# Fitting a minibinder to a bacterial Nmd3 N-terminal domain-containing protein

The surface this binder covers comes in two parts: a short helix with the loop leading into it, and a longer, highly charged helix lying beside a strand. It belongs to a bacterial Nmd3 N-terminal domain-containing protein, and the sequence here may represent only one domain.

Target: MTQPSRKRGVEEKGQRTARSTDVYMSKDGMEVSYCTKCGVINRQKRWIMDPLELAQLKEDPSVGKIVCPACLKMQDKVPGGFLTLSGSYLGKHETEILELIKNTEEKSRNKNPLGRIMEIKQEGDVLTLLTTLDKLAEKLGKEIYKAHSGELNHQWSHGENYVRVNWKRDL

The starting design is an 81-residue, four-helix minibinder: QKYDISNYSSVIDFITSLAKKLLDSELGEEEIKKFIKEEIEENFDIDLSEKELDNLVEVLYNFYRNSSYFMFLLIKLKKQQ

The two are predicted to dock like this:
């Protein structure tokens, strides 16, 4: 009785399913990750900011370490929105408007941690804000218009993936 | 009163309070981290290991030091006083 067990064993060694049934197909460490730059936590498709949970997750070597989409946009300077503020009213009311901007972004980030102000530029009497998400630029423009009136318009870039929101008020 | 730091808004409230207390101080990194740790221990009812507590201090310190947008706003508001 000569069993070709060598044939079975040899052909199955390199193809042995032990590797095809390995743990990485179970999605263990890839079901939870955090951003190494800003600390937002990803669970499946949800992004959350929870410093307490993050502090605990850092002790778990199976948790994935990534750079979140918002931090990537910030590093590459690829904004989803531009908000331009202008007019002589702005200079007289800048503190109030900046506080409104801060509070609006804060509320928005509590619901979506990926929506952020990336940069604030001042060029002469014009203040320009860059945001990761187009919806944040639109929200900021709307909130400023609600509180301070003036003129508000939107310009969607044809063929580009961003919005320009312009607010202006003169005394 | 005990703070909640399980979401972005409450973290910003904590960091804003911290920045107001430490603005114009000449504290170094280790002194600021010690202050953060004391604030956590006094104001939060949290059951963390020492390593987890140290991680939390590092996370909050990084928010304090690395928020260029937030620091820009604080500088702007301070200069207009």
């Amino acid at each position: 009785m000569t069993q070709p067990s060598r044939k079975r064993g040899v052909e199955e060694k390199g193809q042995r399913t032990a590797r095809s049934t390995d743990v990485y197909m179970s999605k263990d460490g890839m079901e939870v990750s955090y951003c190494t730059k800003c600390g937002v936590i990803n669970r499946q498709k949800r992004w959350i900011m929870d410093p307490l949970e993050l502090a605990q997750l850092k002790e778990d070597p199976s948790v994935g370490k990534i750079v979140c989409p918002a931090c990537l946009k910030m590093q590459d300077k690829v904004p989803g929105g531009f908000l331009t503020l202008s007019g002589s009213y702005l200079g007289k009311h800048e503190t109030e408007i900046l506080e409104l901007i801060k509070n609006t972004e804060e509320k928005s980030r509590n619901k979506n941690p990926l929506g952020r102000i990336m940069e604030i530029k001042q060029e002469g009497d014009v203040l320009t804000l860059l945001t990761t998400l187009d919806k944040l630029a639109e929200k900021l423009g709307k909130e400023i218009y609600k509180a301070h009136s003036g003129e508000l318009n939107h310009q969607w870039s044809h063929g580009e993936n961003y919005v320009r929101v312009n607010w202006k008020r003169d005394l | 009163q005990k703070y909640d730091i399980s979401n972005y808004s409450s973290v910003i409230d904590f960091i804003t309070s911290l920045a107001k207390k430490l603005l114009d101080s000449e504290l170094g990194e280790e002194e600021i981290k010690k202050f953060i740790k004391e604030e956590i221990e006094e104001n939060f009812d949290i059951d963390l290991s020492e390593k987890e507590l140290d991680n939390l201090v590092e996370v909050l310190y990084n928010f304090y030091r690395n928020s260029s947008y937030f620091m820009f706003l604080l500088i702007k508001l301070k200069k207009q006083q």

All structures and binding effects here are computed estimates, still to be confirmed by experiment.

At the outset, binder helix 3 lies along the short target helix, from Pro51 to Glu59. Helix 4 runs over the long target helix around Leu98 and Lys102 and reaches the strand at Ile120, while helix 1 touches both regions. Each trial edits the best design so far, which we call the baseline.

## 1. Glu52→Val

The predicted interaction with the target benefits from Glu52→Val. The glutamate, on binder helix 3, rests only against target Gln56, whereas valine touches Ala55 as well. A compact nonpolar group probably suits that alanine's methyl better than a carboxylate does, though helix 4 contacts also rearrange. Val52 joins the baseline.

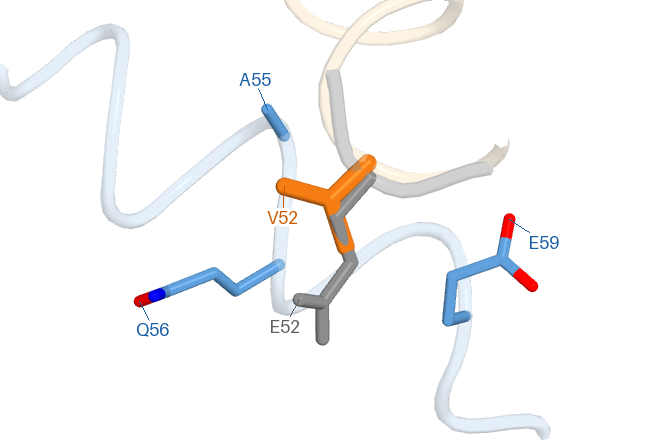
Glu52→Val beside target Ala55, Gln56 and Glu59, with the old side chain in gray, the new one in orange and target residues in blue. These views use one predicted model apiece and draw its polar contacts as dashes; a bond that most other predictions lack is treated as absent in the text.

## 2. Ile5→Glu

With Ile5→Glu, the binder is expected to bind less tightly. Ile5 on helix 1 leans against target Leu52; glutamate finds no lasting partner, and the binder adopts a different pose. Trading a hydrophobic contact for a charge is the likely cost, and the baseline stands.

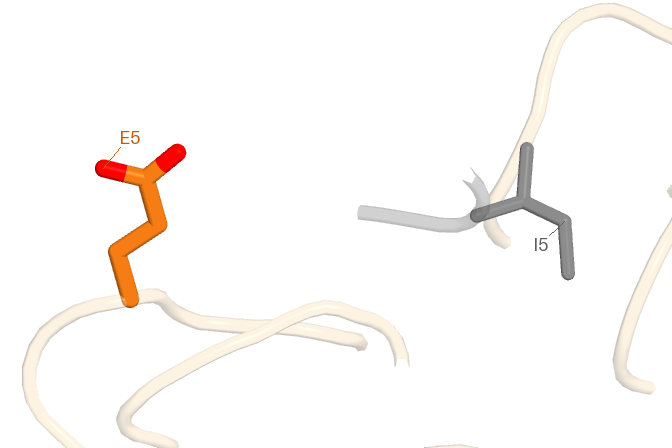
Ile5→Glu, with the old binder overlaid on the new pose and no target residue near enough to show.

## 3. Ile5→Asn + Met71→Arg

For Ile5→Asn + Met71→Arg, the computed verdict is unfavorable. Binder position 5 again lets go of target Leu52, and position 71 loses a glancing contact with target Met118. The pose shifts, and new hydrogen bonds from helix 1 to target Asp50 and Glu106 apparently fail to compensate. Either edit could be responsible, and neither is kept.

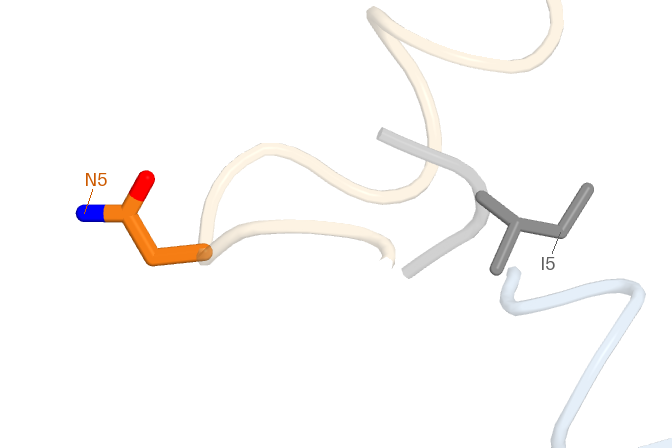
Ile5→Asn, with the old binder superposed on the new pose and no target residue within drawing range.

## 4. Ser9→Thr + Lys51→Asp

The Ser9→Thr + Lys51→Asp variant is predicted to be a weaker binder than the baseline. On helix 1, threonine preserves serine's hydrogen bond to target Asn110. Suspicion therefore falls on helix 3, where a lysine lying against target Glu59 becomes an aspartate, bringing two negative charges together. That repulsion is not tested alone, and both edits are dropped.

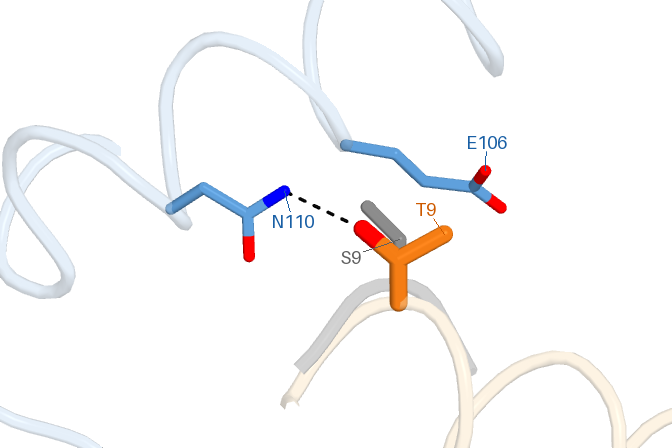
Ser9→Thr near target Glu106 and Asn110.

## 5. Ser6→Asn + Leu56→Val

The modelled interaction suffers badly with Ser6→Asn + Leu56→Val. In the baseline, Ser6 only grazes target Asp50, while Leu56 on helix 3 sits against target Pro51 and Ala55. Valine may be too short to fill that space, but the variant cannot be placed reliably, so its contacts are unknown. The baseline stays.

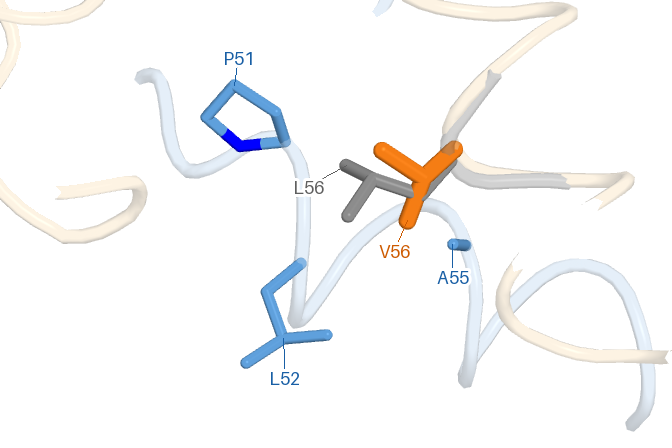
Leu56→Val with target Pro51, Leu52 and Ala55.

## 6. Val11→Asp + Val52→Ile

With Val11→Asp + Val52→Ile, binding is expected to be much weaker. Binder Val11 covers target Pro51, and aspartate gives that up. The pose shifts, and helix 1 loses hydrogen bonds to target Arg109 and Asn110. Since binder Ile52 retains valine's contacts and adds target Glu59, the charge at a nonpolar site seems the likelier cause. Neither edit is retained.

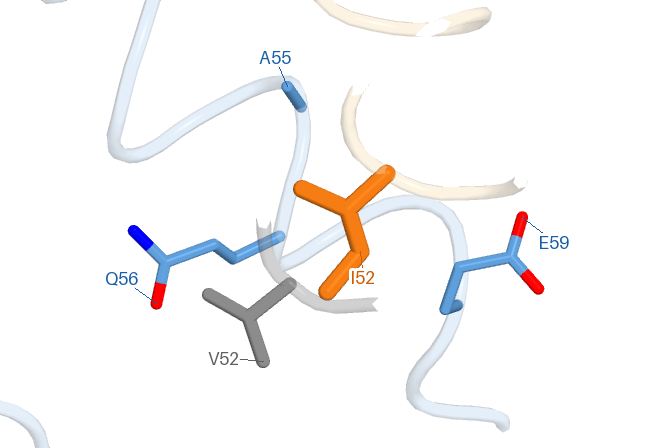
Val52→Ile beside target Ala55, Gln56 and Glu59, with the old binder overlaid on the new pose.

## 7. Asn55→Tyr

Looking at Asn55→Tyr, the predicted verdict is unfavorable. Asn55 on binder helix 3 hydrogen-bonds to target Glu59 and to the backbone of target Ala55. Tyrosine lies against the same stretch but makes neither bond. This suggests that a small, well-placed amide is worth more here than aromatic surface, and the asparagine stays.

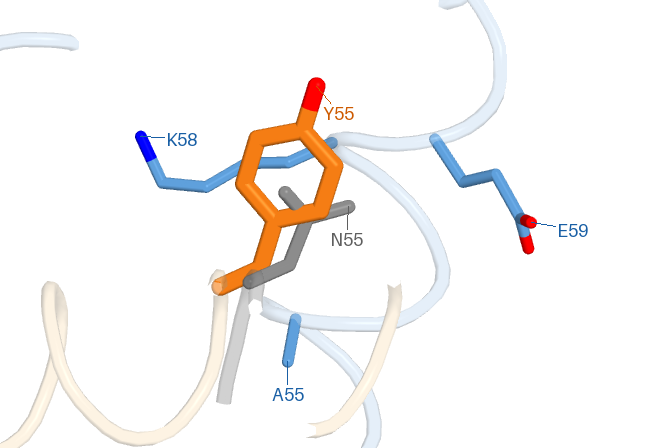
Asn55→Tyr against target Ala55, Lys58 and Glu59.

## 8. Ile5→Lys + Tyr69→Asn

Built from the baseline, Ile5→Lys + Tyr69→Asn is computed to be the weaker binder. Lysine, like the other polar replacements for Ile5, loses target Leu52. On helix 4, Tyr69 touches target Lys102 and hydrogen-bonds to Glu105 and the Glu106 backbone, whereas the shorter asparagine holds nothing steadily in the shifted pose. Both losses may contribute, and the pair is discarded.

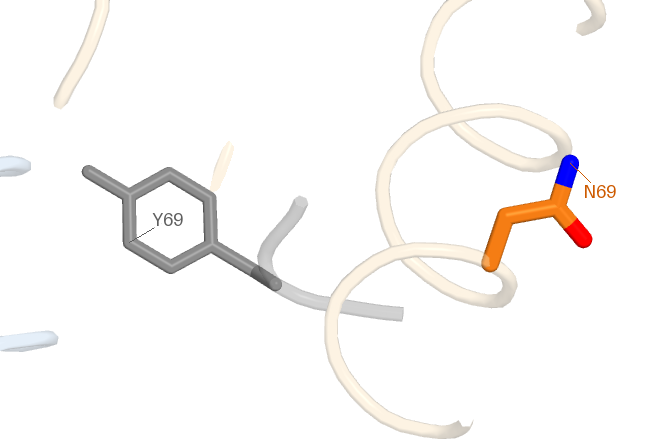
Tyr69→Asn, with the old binder laid over the new pose and no target residue close enough to appear.

## 9. Tyr3→Ile + Val59→Ile + Ser67→Asn + Tyr69→Ile

The predicted interaction benefits from Tyr3→Ile + Val59→Ile + Ser67→Asn + Tyr69→Ile. Binder Ile69 exchanges tyrosine's hydrogen bonds for a cluster of target isoleucines, Ile101, Ile117 and Ile120, while still touching Lys102. Binder Ile59 adds target Ala55 to valine's contacts with Pro51, Leu54 and Lys58. In the binder's loops, Asn67 brushes target Glu105 and Arg109, and position 3 stays off the interface.

The pose shifts, letting binder Ser68 bond to the backbone of target Met118, while Ile5 leaves target Leu52, a contact evidently dispensable in this arrangement. Better hydrophobic fit is a plausible explanation, though no single edit can take the credit. All four enter the baseline.

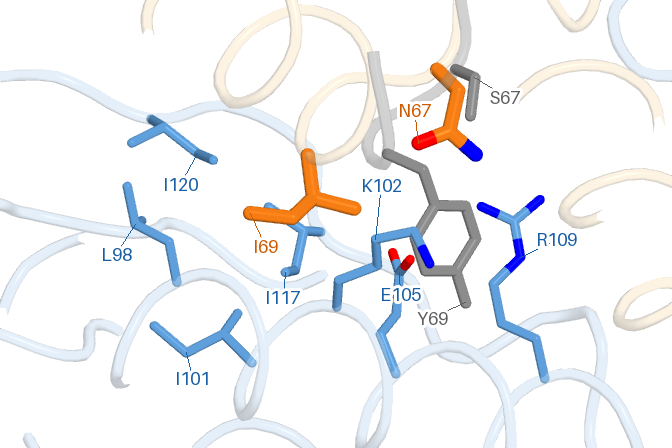
Tyr69→Ile and Ser67→Asn among target Ile101, Lys102, Glu105, Arg109, Ile117 and Ile120, with the old binder superposed on the new pose.

## 10. Tyr8→Phe + Ile59→Leu

With Tyr8→Phe + Ile59→Leu, the binder is expected to hold far less tightly. Phe8 keeps its ring contacts, but the position loses hydrogen bonds to target Arg109 and Asn110. Binder Leu59, branched differently from isoleucine, loses target Pro51 and Lys58, and Ser68 and Ile69 on helix 4 shed contacts too. Two conservative edits thus appear to disturb both halves of the site, and neither is kept.

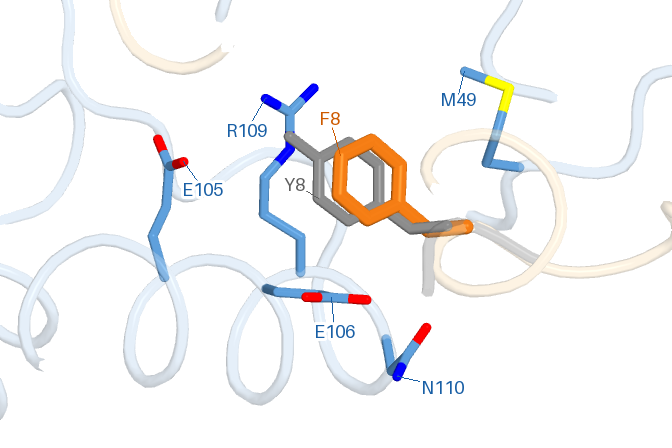
Tyr8→Phe with target Met49, Glu105, Glu106, Arg109 and Asn110.

## 11. Ser6→Asn + Asn7→Leu + Val11→Tyr + Val52→Ala

For Ser6→Asn + Asn7→Leu + Val11→Tyr + Val52→Ala, the computed verdict is strongly unfavorable. Binder positions 6 and 7 lose only faint contacts. The bulky Tyr11 reaches target Asp50 and Leu52 instead of Pro51, and binder Ala52 scarcely meets target Ala55 and Gln56. Poorer fit along the short target helix may be the common thread. The baseline is unchanged.

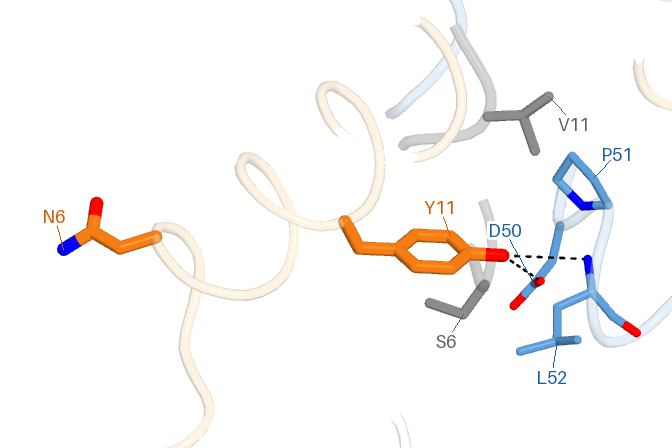
Val11→Tyr and Ser6→Asn near target Asp50, Pro51 and Leu52, with the old binder overlaid on the new pose.

## 12. Lys76→Tyr

The Lys76→Tyr variant is predicted to be about as strong a binder as the baseline. Lys76 on helix 4 forms a salt bridge with target Glu94 and a hydrogen bond with Gln122, and tyrosine makes neither. The pose shifts, however, bringing binder Phe70 onto target Ile120 and binder Leu74 onto target Leu98, which may offset the loss. Lysine remains.

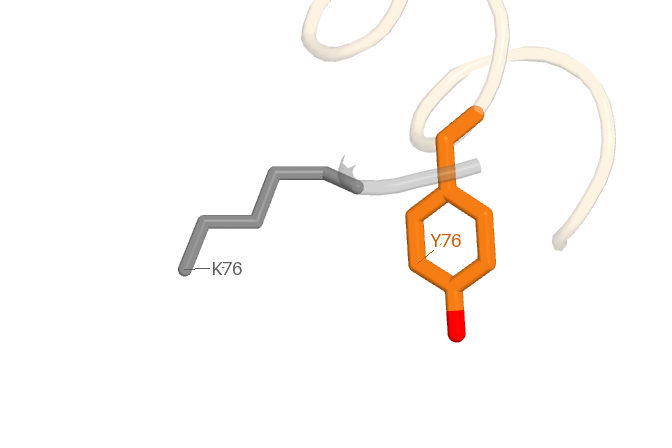
Lys76→Tyr, with the old binder superposed on the new pose and no target residue near enough to draw.

## 13. Val52→Ser + Phe63→Ile + Ser68→Asp + Ile69→Tyr

The modelled interaction suffers with Val52→Ser + Phe63→Ile + Ser68→Asp + Ile69→Tyr. Binder Ser52 swaps packing for hydrogen bonds to target Glu59, and Ile63 still touches target Met49. On helix 4, Asp68 loses serine's bond to the target backbone, and Tyr69 keeps only Ile117 of the target's isoleucine cluster. The new polar contacts seem not to repay these losses, and the set is dropped.

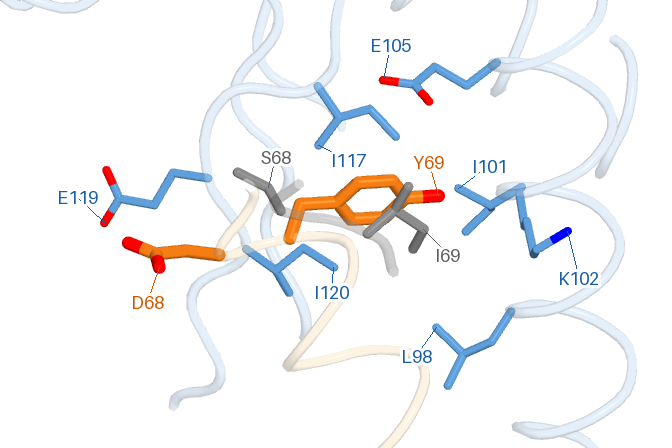
Ile69→Tyr and Ser68→Asp with target residues including Ile101, Lys102, Ile117, Glu119 and Ile120.

## 14. Ile40→Val + Leu73→Ile

With Ile40→Val + Leu73→Ile, the binder is expected to bind more tightly. Ile73 on helix 4 retains target Leu98 and Glu99 and adds Lys102, whose long side chain offers nonpolar surface. Position 40 on helix 2 has no steady target contact either way, though it could act through the binder's own packing. Elsewhere, binder Leu60 meets target Pro51, and Phe63 meets target Arg109, which Tyr8 leaves for target Leu52. Both edits join the baseline, their contributions unresolved.

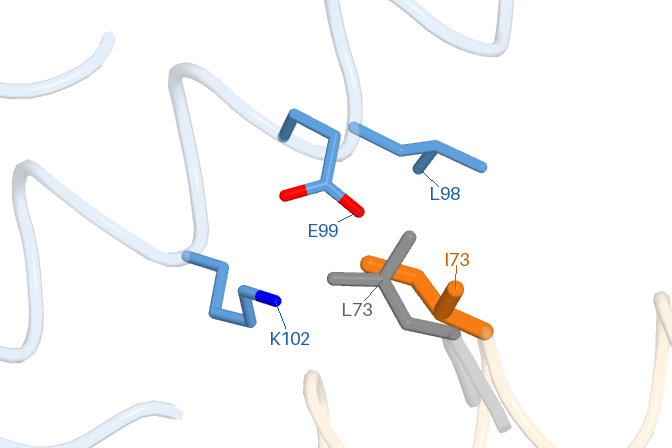
Leu73→Ile against target Leu98, Glu99 and Lys102.

## 15. Gln1→Ser + Lys2→Pro + Ser68→Ala + Phe72→Ile

Looking at Gln1→Ser + Lys2→Pro + Ser68→Ala + Phe72→Ile, the predicted verdict is unfavorable. The first two positions lie off the interface. Binder Ala68 loses serine's hydrogen bonds to the backbone of target Ile117 and Met118. Binder Phe72 spans target Leu98, Ile120 and Leu127, but isoleucine reaches only Ile120. Either loss could loosen helix 4, and the baseline stands.

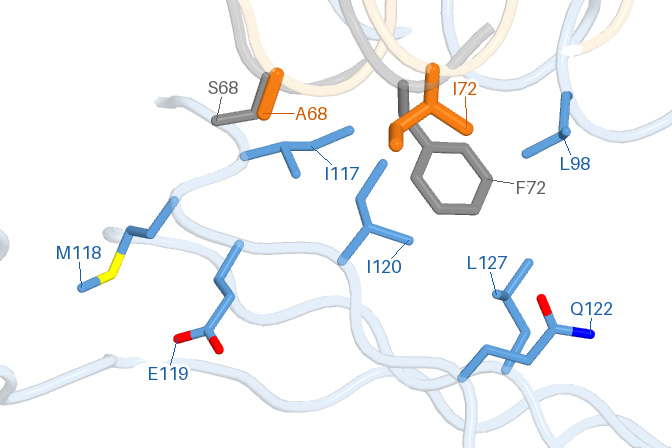
Ser68→Ala and Phe72→Ile with target residues including Leu98, Ile117, Met118, Ile120 and Leu127.

## 16. Lys51→Pro + Asn55→Phe + Phe63→Tyr + Ile73→Ala

Against the baseline, Lys51→Pro + Asn55→Phe + Phe63→Tyr + Ile73→Ala is computed to be much the weaker binder. Binder Pro51 loses target Glu59, Phe55 lacks asparagine's hydrogen bonds, and Ala73 leaves the long target helix for Ile120. Binder Tyr63 gains a broad patch including target Cys38, Val40 and Pro113, but in a different pose, which apparently cannot replace the original fit. None of these edits is kept.

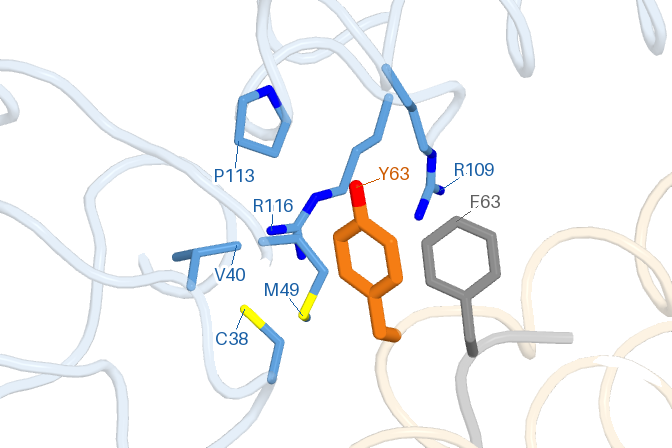
Phe63→Tyr among target Cys38, Val40, Met49, Arg109, Pro113 and Arg116.

## 17. Leu48→Ser + Leu60→Phe

The predicted interaction suffers heavily with Leu48→Ser + Leu60→Phe. Leu48, in a binder loop, covers target Leu52; serine does not, and binder Tyr8 and Leu56 lose that leucine too. Phe60 still touches target Pro51, though its bulk may disturb nearby packing. Disruption of this hydrophobic cluster is a reasonable explanation, and both edits are discarded.

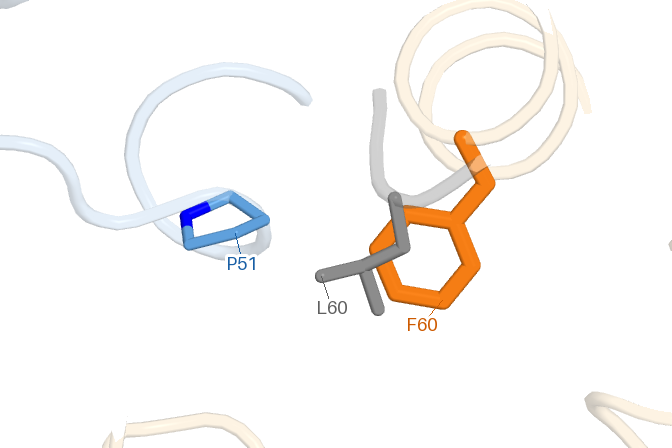
Leu60→Phe beside target Pro51.

## The resulting design

The best design is the baseline from trial 14, carrying Tyr3→Ile + Ile40→Val + Glu52→Val + Val59→Ile + Ser67→Asn + Tyr69→Ile + Leu73→Ile. It is predicted to bind far better than the start, with a confidently modelled interface.

Final sequence: QKIDISNYSSVIDFITSLAKKLLDSELGEEEIKKFIKEEVEENFDIDLSEKVLDNLVEILYNFYRNNSIFMFILIKLKKQQ

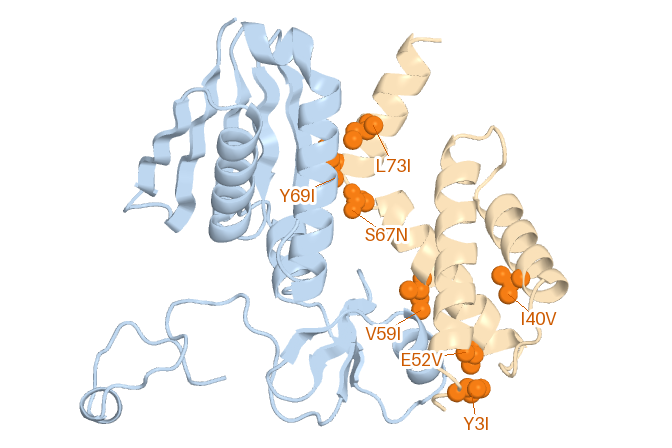
The final complex, with the target in pale blue, the binder in pale orange and side chains that differ from the start as orange spheres.

## What this target wants from a binder

The predictions favor closely fitted nonpolar side chains on two patches. Binder Leu48, Val52, Leu56, Ile59 and Leu60 cover the short target helix around Pro51, Leu52 and Ala55. Binder Ile69, Ile73 and the aromatic Phe72 cover the surface formed by target Leu98, Ile101, Lys102, Ile117, Ile120 and Leu127. Most of these preferences are inferred from combined edits.

Alongside them, the models favor small polar residues that reach the target backbone: asparagine at binder position 55 and, less certainly, serine at 68. The salt bridge from binder Lys76 appears replaceable.

The predictions argue against an acid at binder position 51 facing target Glu59, against polar or shortened replacements around target Pro51 and Leu52, and against trading the hydrogen bonds of binder Asn55 for an aromatic ring.